# Side-chain substitutions in a nanobody designed against SecB

The nanobody covers a patch of the preprotein translocase subunit SecB formed by one face of a helix, the edge of a neighbouring strand and both ends of the chain. This surface mixes nonpolar side chains with acidic and basic ones. All structures and effects described here are computed predictions, with no laboratory measurement behind them.

Target sequence: MDFDKDKYKKLIKDVKIMNILLKELKIDDVKLPNKDNEDVQVELTYKCENFNSVNDIIEFYPLFNISVLKNKDVFVNIEFTLRAIYEIEDLKSYDQVYIAEFIDRNIPVNVWPYAREIISSLTTRIGYPALVIDPFKRS

Starting nanobody sequence: QVQLVESGGGLVQPGGRLRLSCAASGFSGSVPYMQWYRQSPGTERELVAAILTVSGNTDYGDSVKGRFTISRDNAKTTVYLEMNSLKPEDTATYYCSAFKFGRFYWGRGTQVTVSS

Computed backbone of the complex, before any changes:
Amino acid sequence: MDFDKDKYKKLIKDVKIMNILLKELKIDDVKLPNKDNEDVQVELTYKCENFNSVNDIIEFYPLFNISVLKNKDVFVNIEFTLRAIYEIEDLKSYDQVYIAEFIDRNIPVNVWPYAREIISSLTTRIGYPALVIDPFKRS
Amino acid sequence: QVQLVESGGGLVQPGGRLRLSCAASGFSGSVPYMQWYRQSPGTERELVAAILTVSGNTDYGDSVKGRFTISRDNAKTTVYLEMNSLKPEDTATYYCSAFKFGRFYWGRGTQVTVSS
């Protein structure tokens, strides 16, 4: 076992969020809503499969995809990538398993509020009721 | 149910090649770190190769550097181990492992035998 929980706690204690920015946004297939809000389904996917680092600065690129559907027809698709910038003190001292844990545990918790706001404001802007996504669930 | 299934093991002559596969299933979400270990009877498990799947960063045991290559299928939680220039010393049971949420998960292993 080469994962030390106390070393991970130190990483988290010392980490700083430098910024969370919008990197890329695409909205497709916008159809005007109708009165039947009860029949729509919302599908959300999330992944974080890329990062870059220089010295103690590390950037992750969480990707969100939201689709609003009715009877399997896509009424709107919103896809965006965030740029999540962190400073991790003494980053080079952490084996890759610690970065893997950070991606699983911390990045979604940090970026979810930004994604929630972006999705809520965009759906309102395109004529839909504000869509509020569920809390991040680690299952 | 979390499951790791190795395949591709077998008997091969020295200097030959094999490709191992490990299919991971039952995980919720992506698996950010995967690795291969091997064990011969009477020895401790030895790291062979590891990949941080989000960046493609790899790490290798000293005895296999330059001969083995770990890779991941973009679409799924599957990792591969390309083994070239095989030696009798590579004979072992090869285990796939995945790391998620502070825990390592292990497969049952696949046998690789390098012999004339």
């Amino acid at each position: 076992m080469d994962f030390d929980k106390d070393k991970y706690k130190k990483l988290i204690k010392d980490v700083k969020i430098m910024n969370i920015l919008l990197k890329e946004l695409k909205i497709d297939d916008v159809k005007l809503p109708n009165k039947d809000n009860e029949d729509v389904q919302v599908e959300l996917t999330y992944k974080c499969e890329n990062f870059n680092s220089v010295n103690d600065i590390i950037e992750f690129y969480p990707l969100f995809n939201i689709s609003v559907l009715k009877n399997k027809d896509v009424f709107v698709n919103i896809e965006f990538t965030l740029r999540a910038i962190y400073e991790i003190e003494d980053l080079k001292s952490y084996d890759q398993v610690y970065i893997a844990e950070f991606i699983d545990r911390n990045i979604p918790v940090n970026v979810w509020p930004y994604a929630r706001e972006i999705i809520s404001s965009l759906t309102t802007r395109i004529g839909y009721p504000a869509l509020v996504i569920d809390p991040f669930k680690r299952s | 149910q979390v499951q790791l299934v190795e395949s591709g093991g077998g008997l091969v002559q020295p200097g030959g090649r094999l490709r191992l596969s490990c299919a991971a299933s039952g995980f919720s979400g992506s698996v950010p770190y995967m690795q291969w270990y091997r064990q011969s009877p009477g020895t401790e498990r030895e790291l062979v190769a590891a990949i941080l799947t989000v960046s493609g960063n790899t790490d290798y045991g000293d005895s296999v550097k330059g001969r083995f290559t770990i890779s991941r299928d973009n679409a799924k939680t599957t990792v591969y181990l390309e083994m070239n220039s095989l030696k009798p010393e590579d004979t072992a049971t090869y285990y796939c492992s995945a790391f998620k949420f502070g825990r390592f998960y292990w497969g049952r292993g696949t046998q690789v035998t390098v012999s004339s």

Residues are numbered sequentially along each chain, not by an antibody scheme. Substitutions are always in the binder. Each mutant is made from, and compared with, the best design so far, called the working design.

## L52M+F99I+F101Y

Binder L52, in CDR2, rests on target F51, Q96 and A100. In CDR3, F99 lies against target F3, V97 and E101, while F101 covers target D104, R105 and R138. According to the structural model, L52M+F99I+F101Y greatly decreases binding. The mutant has no reliable placement on SecB, and this comparison cannot separate the three substitutions. The starting sequence remains the working design.

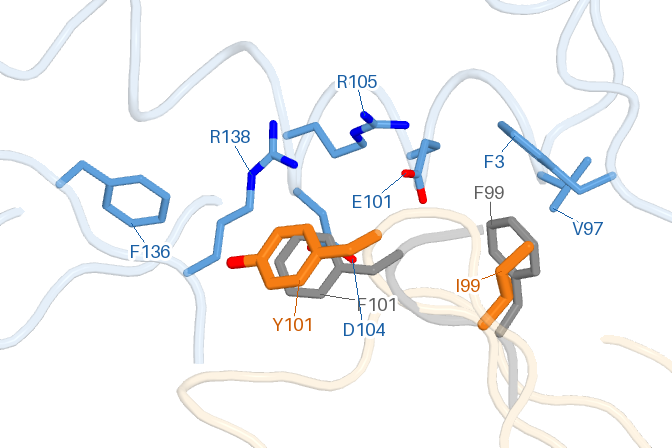
F101Y and F99I near target F3, V97, E101, D104, R105 and R138, with old side chains gray, new ones orange and target residues blue. These views use one predicted model apiece and draw its polar contacts as dashes; the text counts only contacts that most of the models share.

## S28G+L52F+F101L

Binder S28, in CDR1, hydrogen-bonds to the target's terminal S139, while L52 and F101 lie at opposite ends of the target helix. For the S28G+L52F+F101L mutant, predicted affinity declines steeply. Its position on the target is uncertain. A lost hydroxyl, a bulkier residue at 52 or the missing ring at 101 could each contribute, and none is retained.

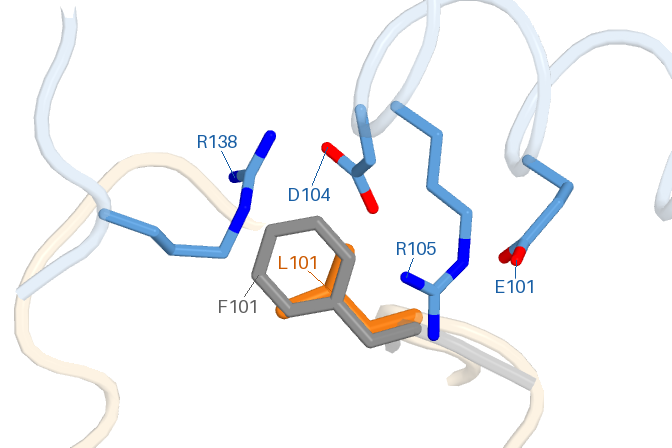
F101L with target E101, D104, R105 and R138.

## V54R+N57T+F104W

In CDR2, binder V54 touches target E49, F51 and I103, and N57 touches target Q96. Binder F104, in CDR3, meets target M1. The computed outcome of V54R+N57T+F104W is a less stable complex, and the mutant is set aside. No dependable binding geometry emerges. Arginine may fit poorly on a partly nonpolar site despite the nearby glutamate, but its effect is not isolated.

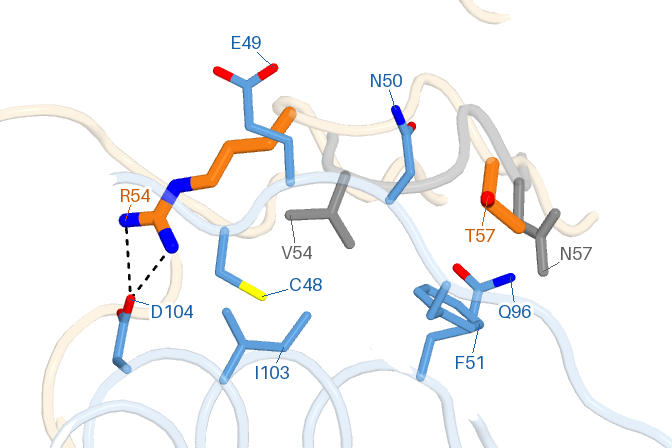
V54R and N57T near target E49, F51, Q96 and I103.

## F99I

This substitution removes the binder ring that spans target F3, V97 and the side chain of E101. Predicted engagement of the target wanes sharply, so phenylalanine stays. The model cannot place the mutant with confidence. Isoleucine is also hydrophobic, which suggests that the site needs the reach or flat shape of the ring. This substitution alone could account for the L52M+F99I+F101Y result.

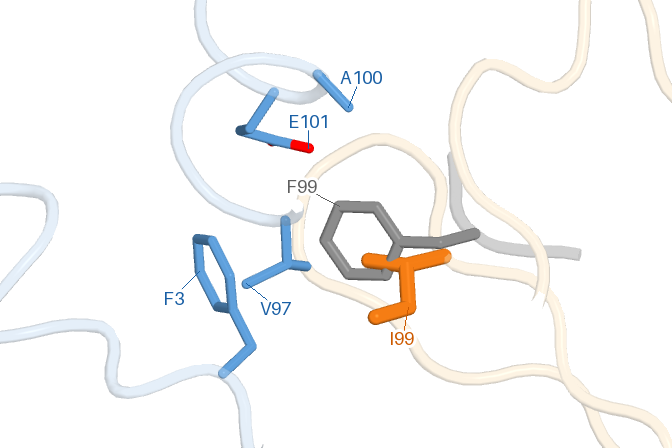
F99I with target F3, V97, A100 and E101.

## P32L

Binder P32, in CDR1, sits against A100 and D104 of the target helix. According to the structural model, P32L increases binding. Leucine keeps both contacts and reaches target I103, which binder V54 no longer touches, while binder F104 picks up target D2. The longer aliphatic side chain probably covers this nonpolar part of the helix better, although removing proline may also relax the loop. This mutant becomes the working design.

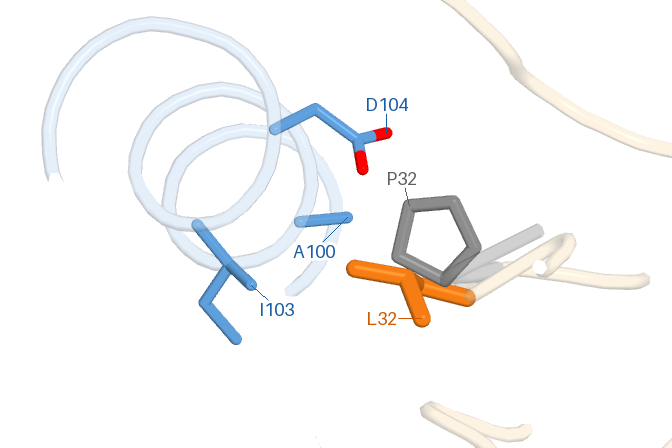
P32L with target A100, I103 and D104.

## L52M

In the working design, binder L52 contacts target F51, Q96, I99 and A100. For the L52M mutant, predicted affinity holds about steady. Methionine keeps the helix contacts but loses target F51. Binder L32 also parts from target D104, and binder F104 from target D2. The site appears to tolerate a flexible nonpolar side chain of similar size, but without a clear gain the substitution is not adopted.

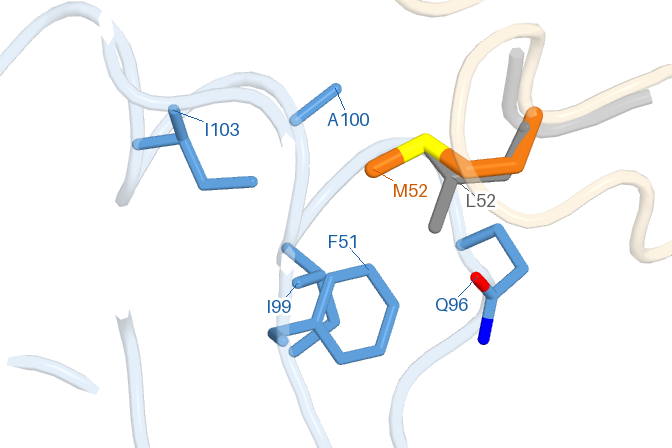
L52M with target F51, Q96, I99 and A100.

## F99I+F101Y

Binder F99 still lies on target F3, V97 and E101. Binder F101 covers target D104, R105 and R138, and its backbone hydrogen-bonds to target E101. In the prediction, F99I+F101Y strongly destabilizes the complex and is discarded. Both new residues keep their predecessors' partners, and only the contact of binder F104 with target D2 disappears. The contacts do not explain so large a drop, though it agrees with F99I alone.

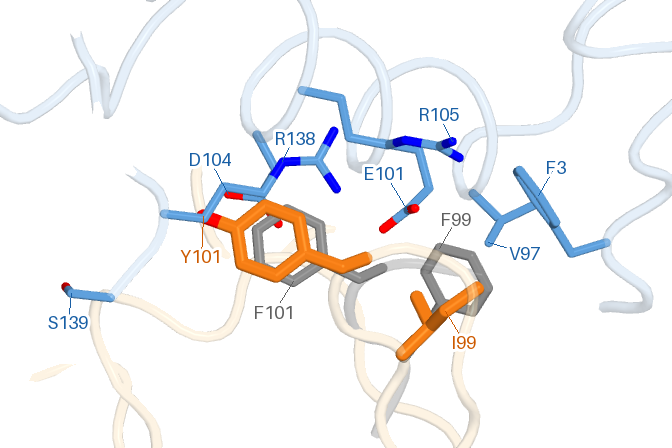
F101Y and F99I near target F3, V97, E101, D104, R105 and R138.

## Y33E+F99E+G102Q

Binder Y33, in CDR1, lies on target Q96 and V97, a valine it shares with binder F99. The backbone of binder G102 hydrogen-bonds to target E101. Modelled engagement by Y33E+F99E+G102Q falls steeply, and no credible arrangement is found. Replacing two rings with carboxylates near target V97 and E101 plausibly costs nonpolar packing and adds repulsion, while glutamine may crowd the loop. The working design is unchanged.

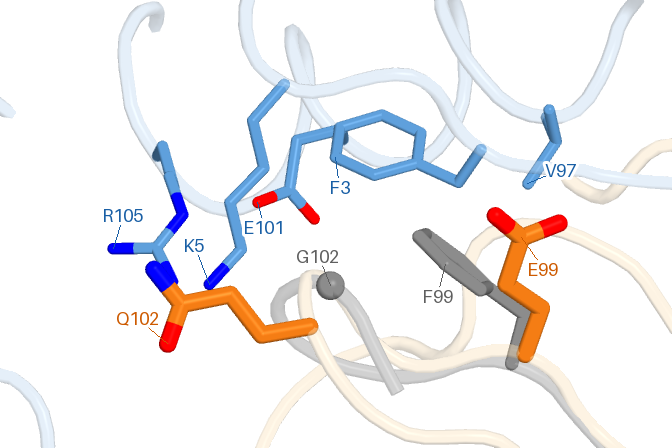
F99E and G102Q, laid onto the working design's pose, near target F3, K5, V97, E101 and R105.

## F99V

Valine puts a small, branched side chain in place of the binder ring over target F3, V97 and E101. According to the structural model, F99V greatly decreases binding. As with F99I alone, the complex is poorly defined. Valine presumably leaves much of the space between these target residues unfilled, and phenylalanine is kept.

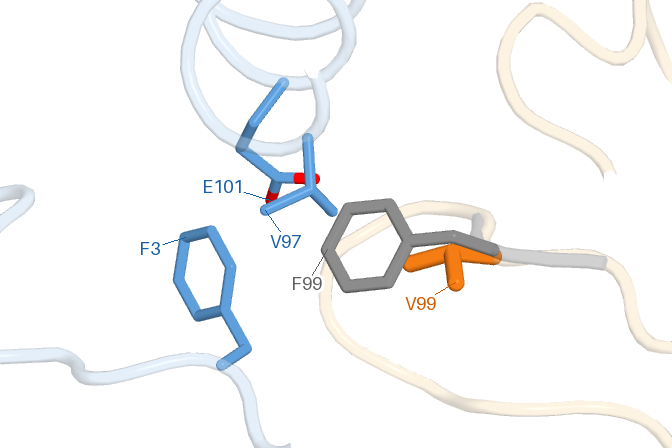
F99V with target F3, V97 and E101.

## F101Y

This substitution adds a hydroxyl to the binder ring covering target D104, R105 and R138. For the F101Y mutant, predicted affinity declines. The tyrosine only grazes target R138 and S139, and binder S28 loses its hydrogen bond to the backbone of target S139. In this background the ring seems to settle less well near the target's C-terminus, so the working design keeps F101.

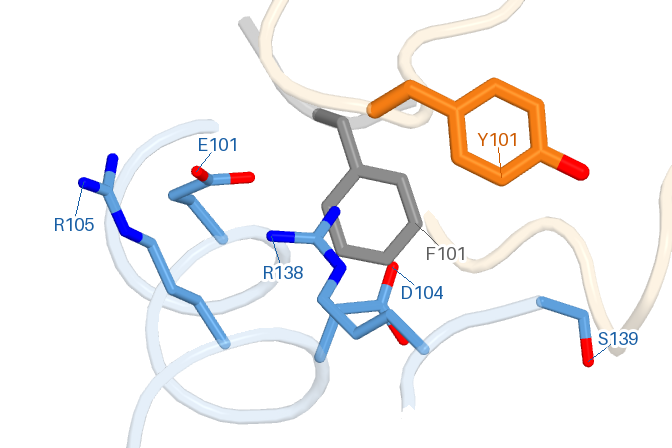
F101Y with target E101, D104, R105, R138 and S139.

## Q35W

Binder Q35, at the end of CDR1, makes only glancing contact with target M1. The computed effect of Q35W is a much less stable complex, with no trustworthy docking geometry. Tryptophan may be too large here, crowding either the target's N-terminus or the binder's own loops. Glutamine is retained.

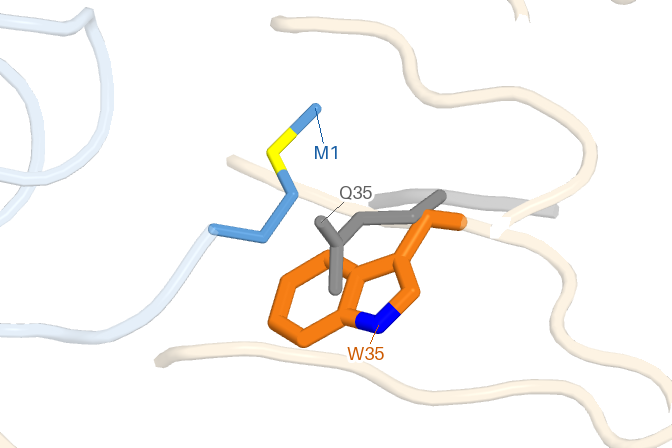
Q35W with target M1.

## F99L+F101Y+F104Y

These substitutions alter all three CDR3 phenylalanines. Binder F99 and F104 share target F3, with F104 also touching target D2, while F101 lies over target D104, R105 and R138. Predicted engagement by F99L+F101Y+F104Y weakens greatly, and the mutant is dropped. The model finds no convincing placement. Loss of the ring at 99 is a likely contributor, given the single substitutions there, but the two added hydroxyls may also matter.

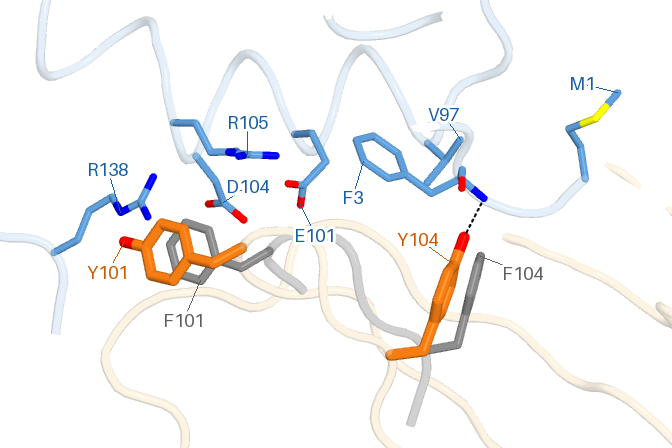
F101Y and F104Y near target M1, F3, D104, R105 and R138.

## L32H+S55Y+D59E

Binder L32 contacts target A100, I103 and D104. In CDR2, S55 touches target F51 and D59 brushes target M1. According to the structural model, L32H+S55Y+D59E decreases binding.

Histidine hydrogen-bonds to target D104 and touches E49 and I103, but leaves A100. Tyrosine hydrogen-bonds to target N52 and the F51 backbone, and glutamate stays peripheral. Binder L52 gains a backbone hydrogen bond to target Q96, while binder N57 loses that residue entirely. The new polar bonds may not repay the lost packing and the cost of shedding water. None of the substitutions is kept.

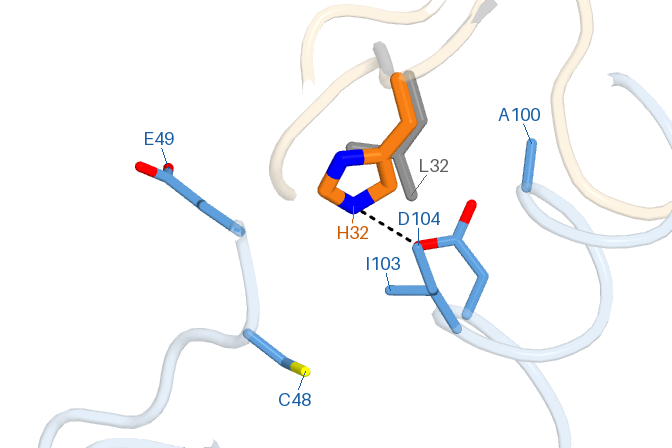
L32H with target E49, A100, I103 and D104.

## L52M+N57I+F101Y

Binder N57 touches and hydrogen-bonds to target Q96. Binder L52 lies among target F51, Q96, I99 and A100, and F101 covers target D104, R105 and R138. For the L52M+N57I+F101Y mutant, predicted affinity improves, making it the working design.

Methionine and tyrosine preserve the earlier contacts, and isoleucine rests on target Q96 without the hydrogen bond. Singly, L52M is neutral and F101Y unfavorable in the predictions, so the gain may come from nonpolar packing by I57 or from the combination. N57I is not tested alone, and the contacts do not settle the question.

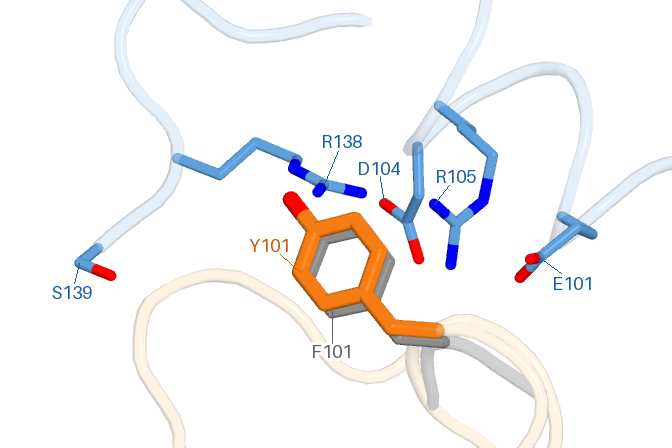
F101Y with target E101, D104, R105, R138 and S139.

## L32H+K100H+G102S

Binder L32 now contacts target A100 and I103. In CDR3, K100 forms a salt bridge with target D104, and the G102 backbone bonds to target E101. In the model, L32H+K100H+G102S destabilizes the complex and is not carried forward.

Binder H32 gains a hydrogen bond to target D104, but H100 scarcely reaches that aspartate. Serine adds hydrogen bonds to target E101 and R105 and touches F3, while binder Y101 trades its bond to target E101 for one to the D104 backbone. Losing the salt bridge may outweigh these additions, since histidine is shorter than lysine and mostly uncharged.

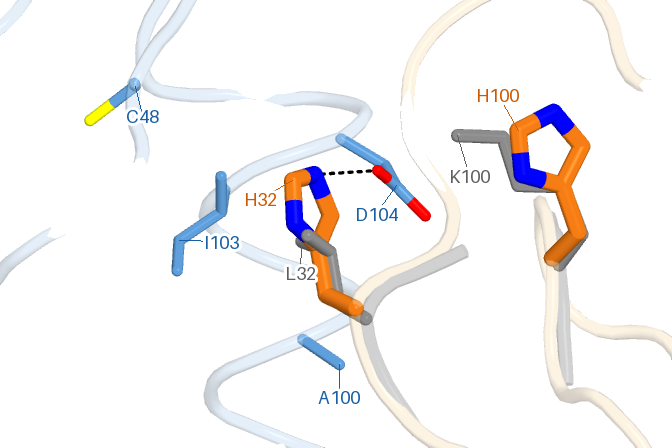
L32H and K100H near target A100, I103 and D104.

## V54I+R103E

Binder V54 lies on target E49 and F51, whereas R103, in CDR3, has no persistent partner on the target. Predicted engagement by V54I+R103E intensifies, and both substitutions enter the working design.

Isoleucine keeps the same partners, and glutamate lightly touches target K5. Binder Y101 gains a backbone hydrogen bond to target R105 and binder F104 gains contact with target F3, although binder K76 loses a salt bridge with target E49. Fuller packing at 54 or a more suitable charge near target K5 could be responsible.

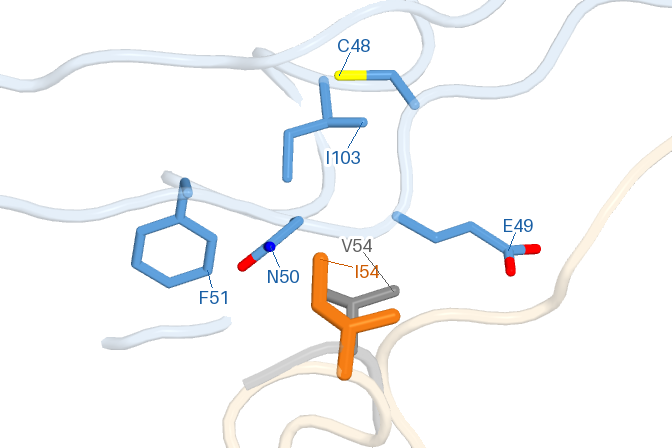
V54I with target E49, F51 and I103.

## L32H+F99G+G102L

Binder L32 rests on target A100 and I103, F99 spans target F3, V97 and E101, and G102 makes its backbone bond to target E101. According to the structural model, L32H+F99G+G102L greatly decreases binding, so the working design stands. The mutant has no well-defined position on SecB. Deleting the side chain at 99 probably leaves a cavity, and the other two substitutions may add to the loss.

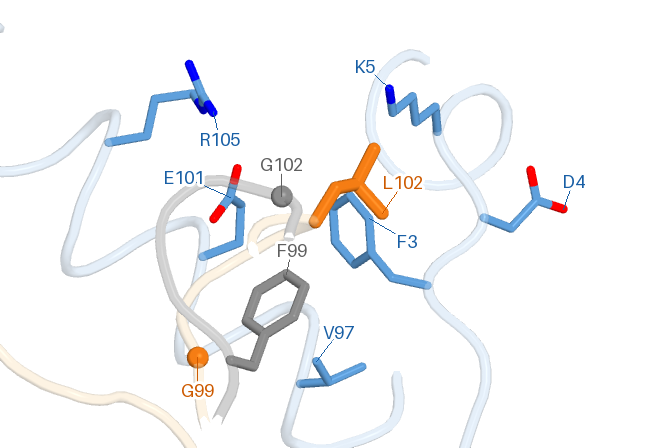
G102L and F99G, laid onto the working design's pose, near target F3, K5, V97, E101 and R105.

## The resulting design and what the SecB surface favors

The best design is P32L+L52M+V54I+N57I+F101Y+R103E. Its interface is modelled with confidence, and it is predicted to bind far better than the starting nanobody.

Final nanobody sequence: QVQLVESGGGLVQPGGRLRLSCAASGFSGSVLYMQWYRQSPGTERELVAAIMTISGITDYGDSVKGRFTISRDNAKTTVYLEMNSLKPEDTATYYCSAFKYGEFYWGRGTQVTVSS

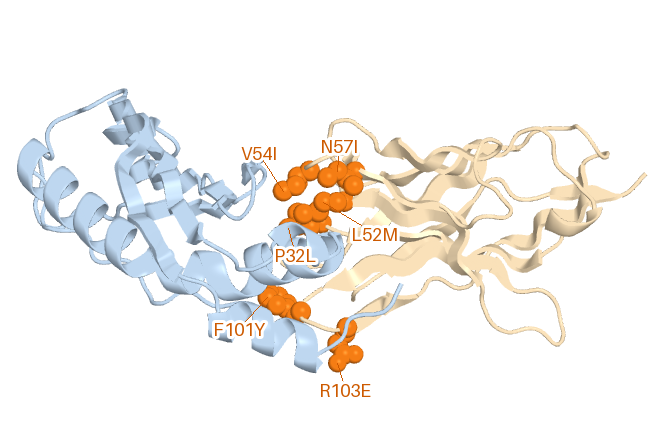
The final complex, with the target pale blue, the binder pale orange and side chains that differ from the start as orange spheres.

The predictions favor nonpolar coverage of the target helix and adjacent strand. Phenylalanine at binder position 99, over target F3, V97 and E101, is the clearest requirement, since every mutant lacking it fares much worse. Leucine at 32 suits target A100 and I103 and provides the only gain traced to a single substitution. Leucine or methionine serves at 52. Isoleucines at 54 and 57 suit target F51 and Q96, respectively, although each is supported only in combination.

Around this core, the favored designs keep binder Y33 on target V97, K100 paired with target D104, G102 bonded through its backbone to target E101, and F104 at the target's N-terminus. Position 101 holds an aromatic ring over target D104, R105 and R138, with the merit of tyrosine depending on its companions. Glutamate at 103 is compatible with nearby target K5.

The predictions argue against smaller or aliphatic residues at binder position 99 and against tryptophan at 35. They also disfavor every combination containing histidine at 32, including those that add hydrogen bonds while giving up existing packing or the salt bridge to target D104.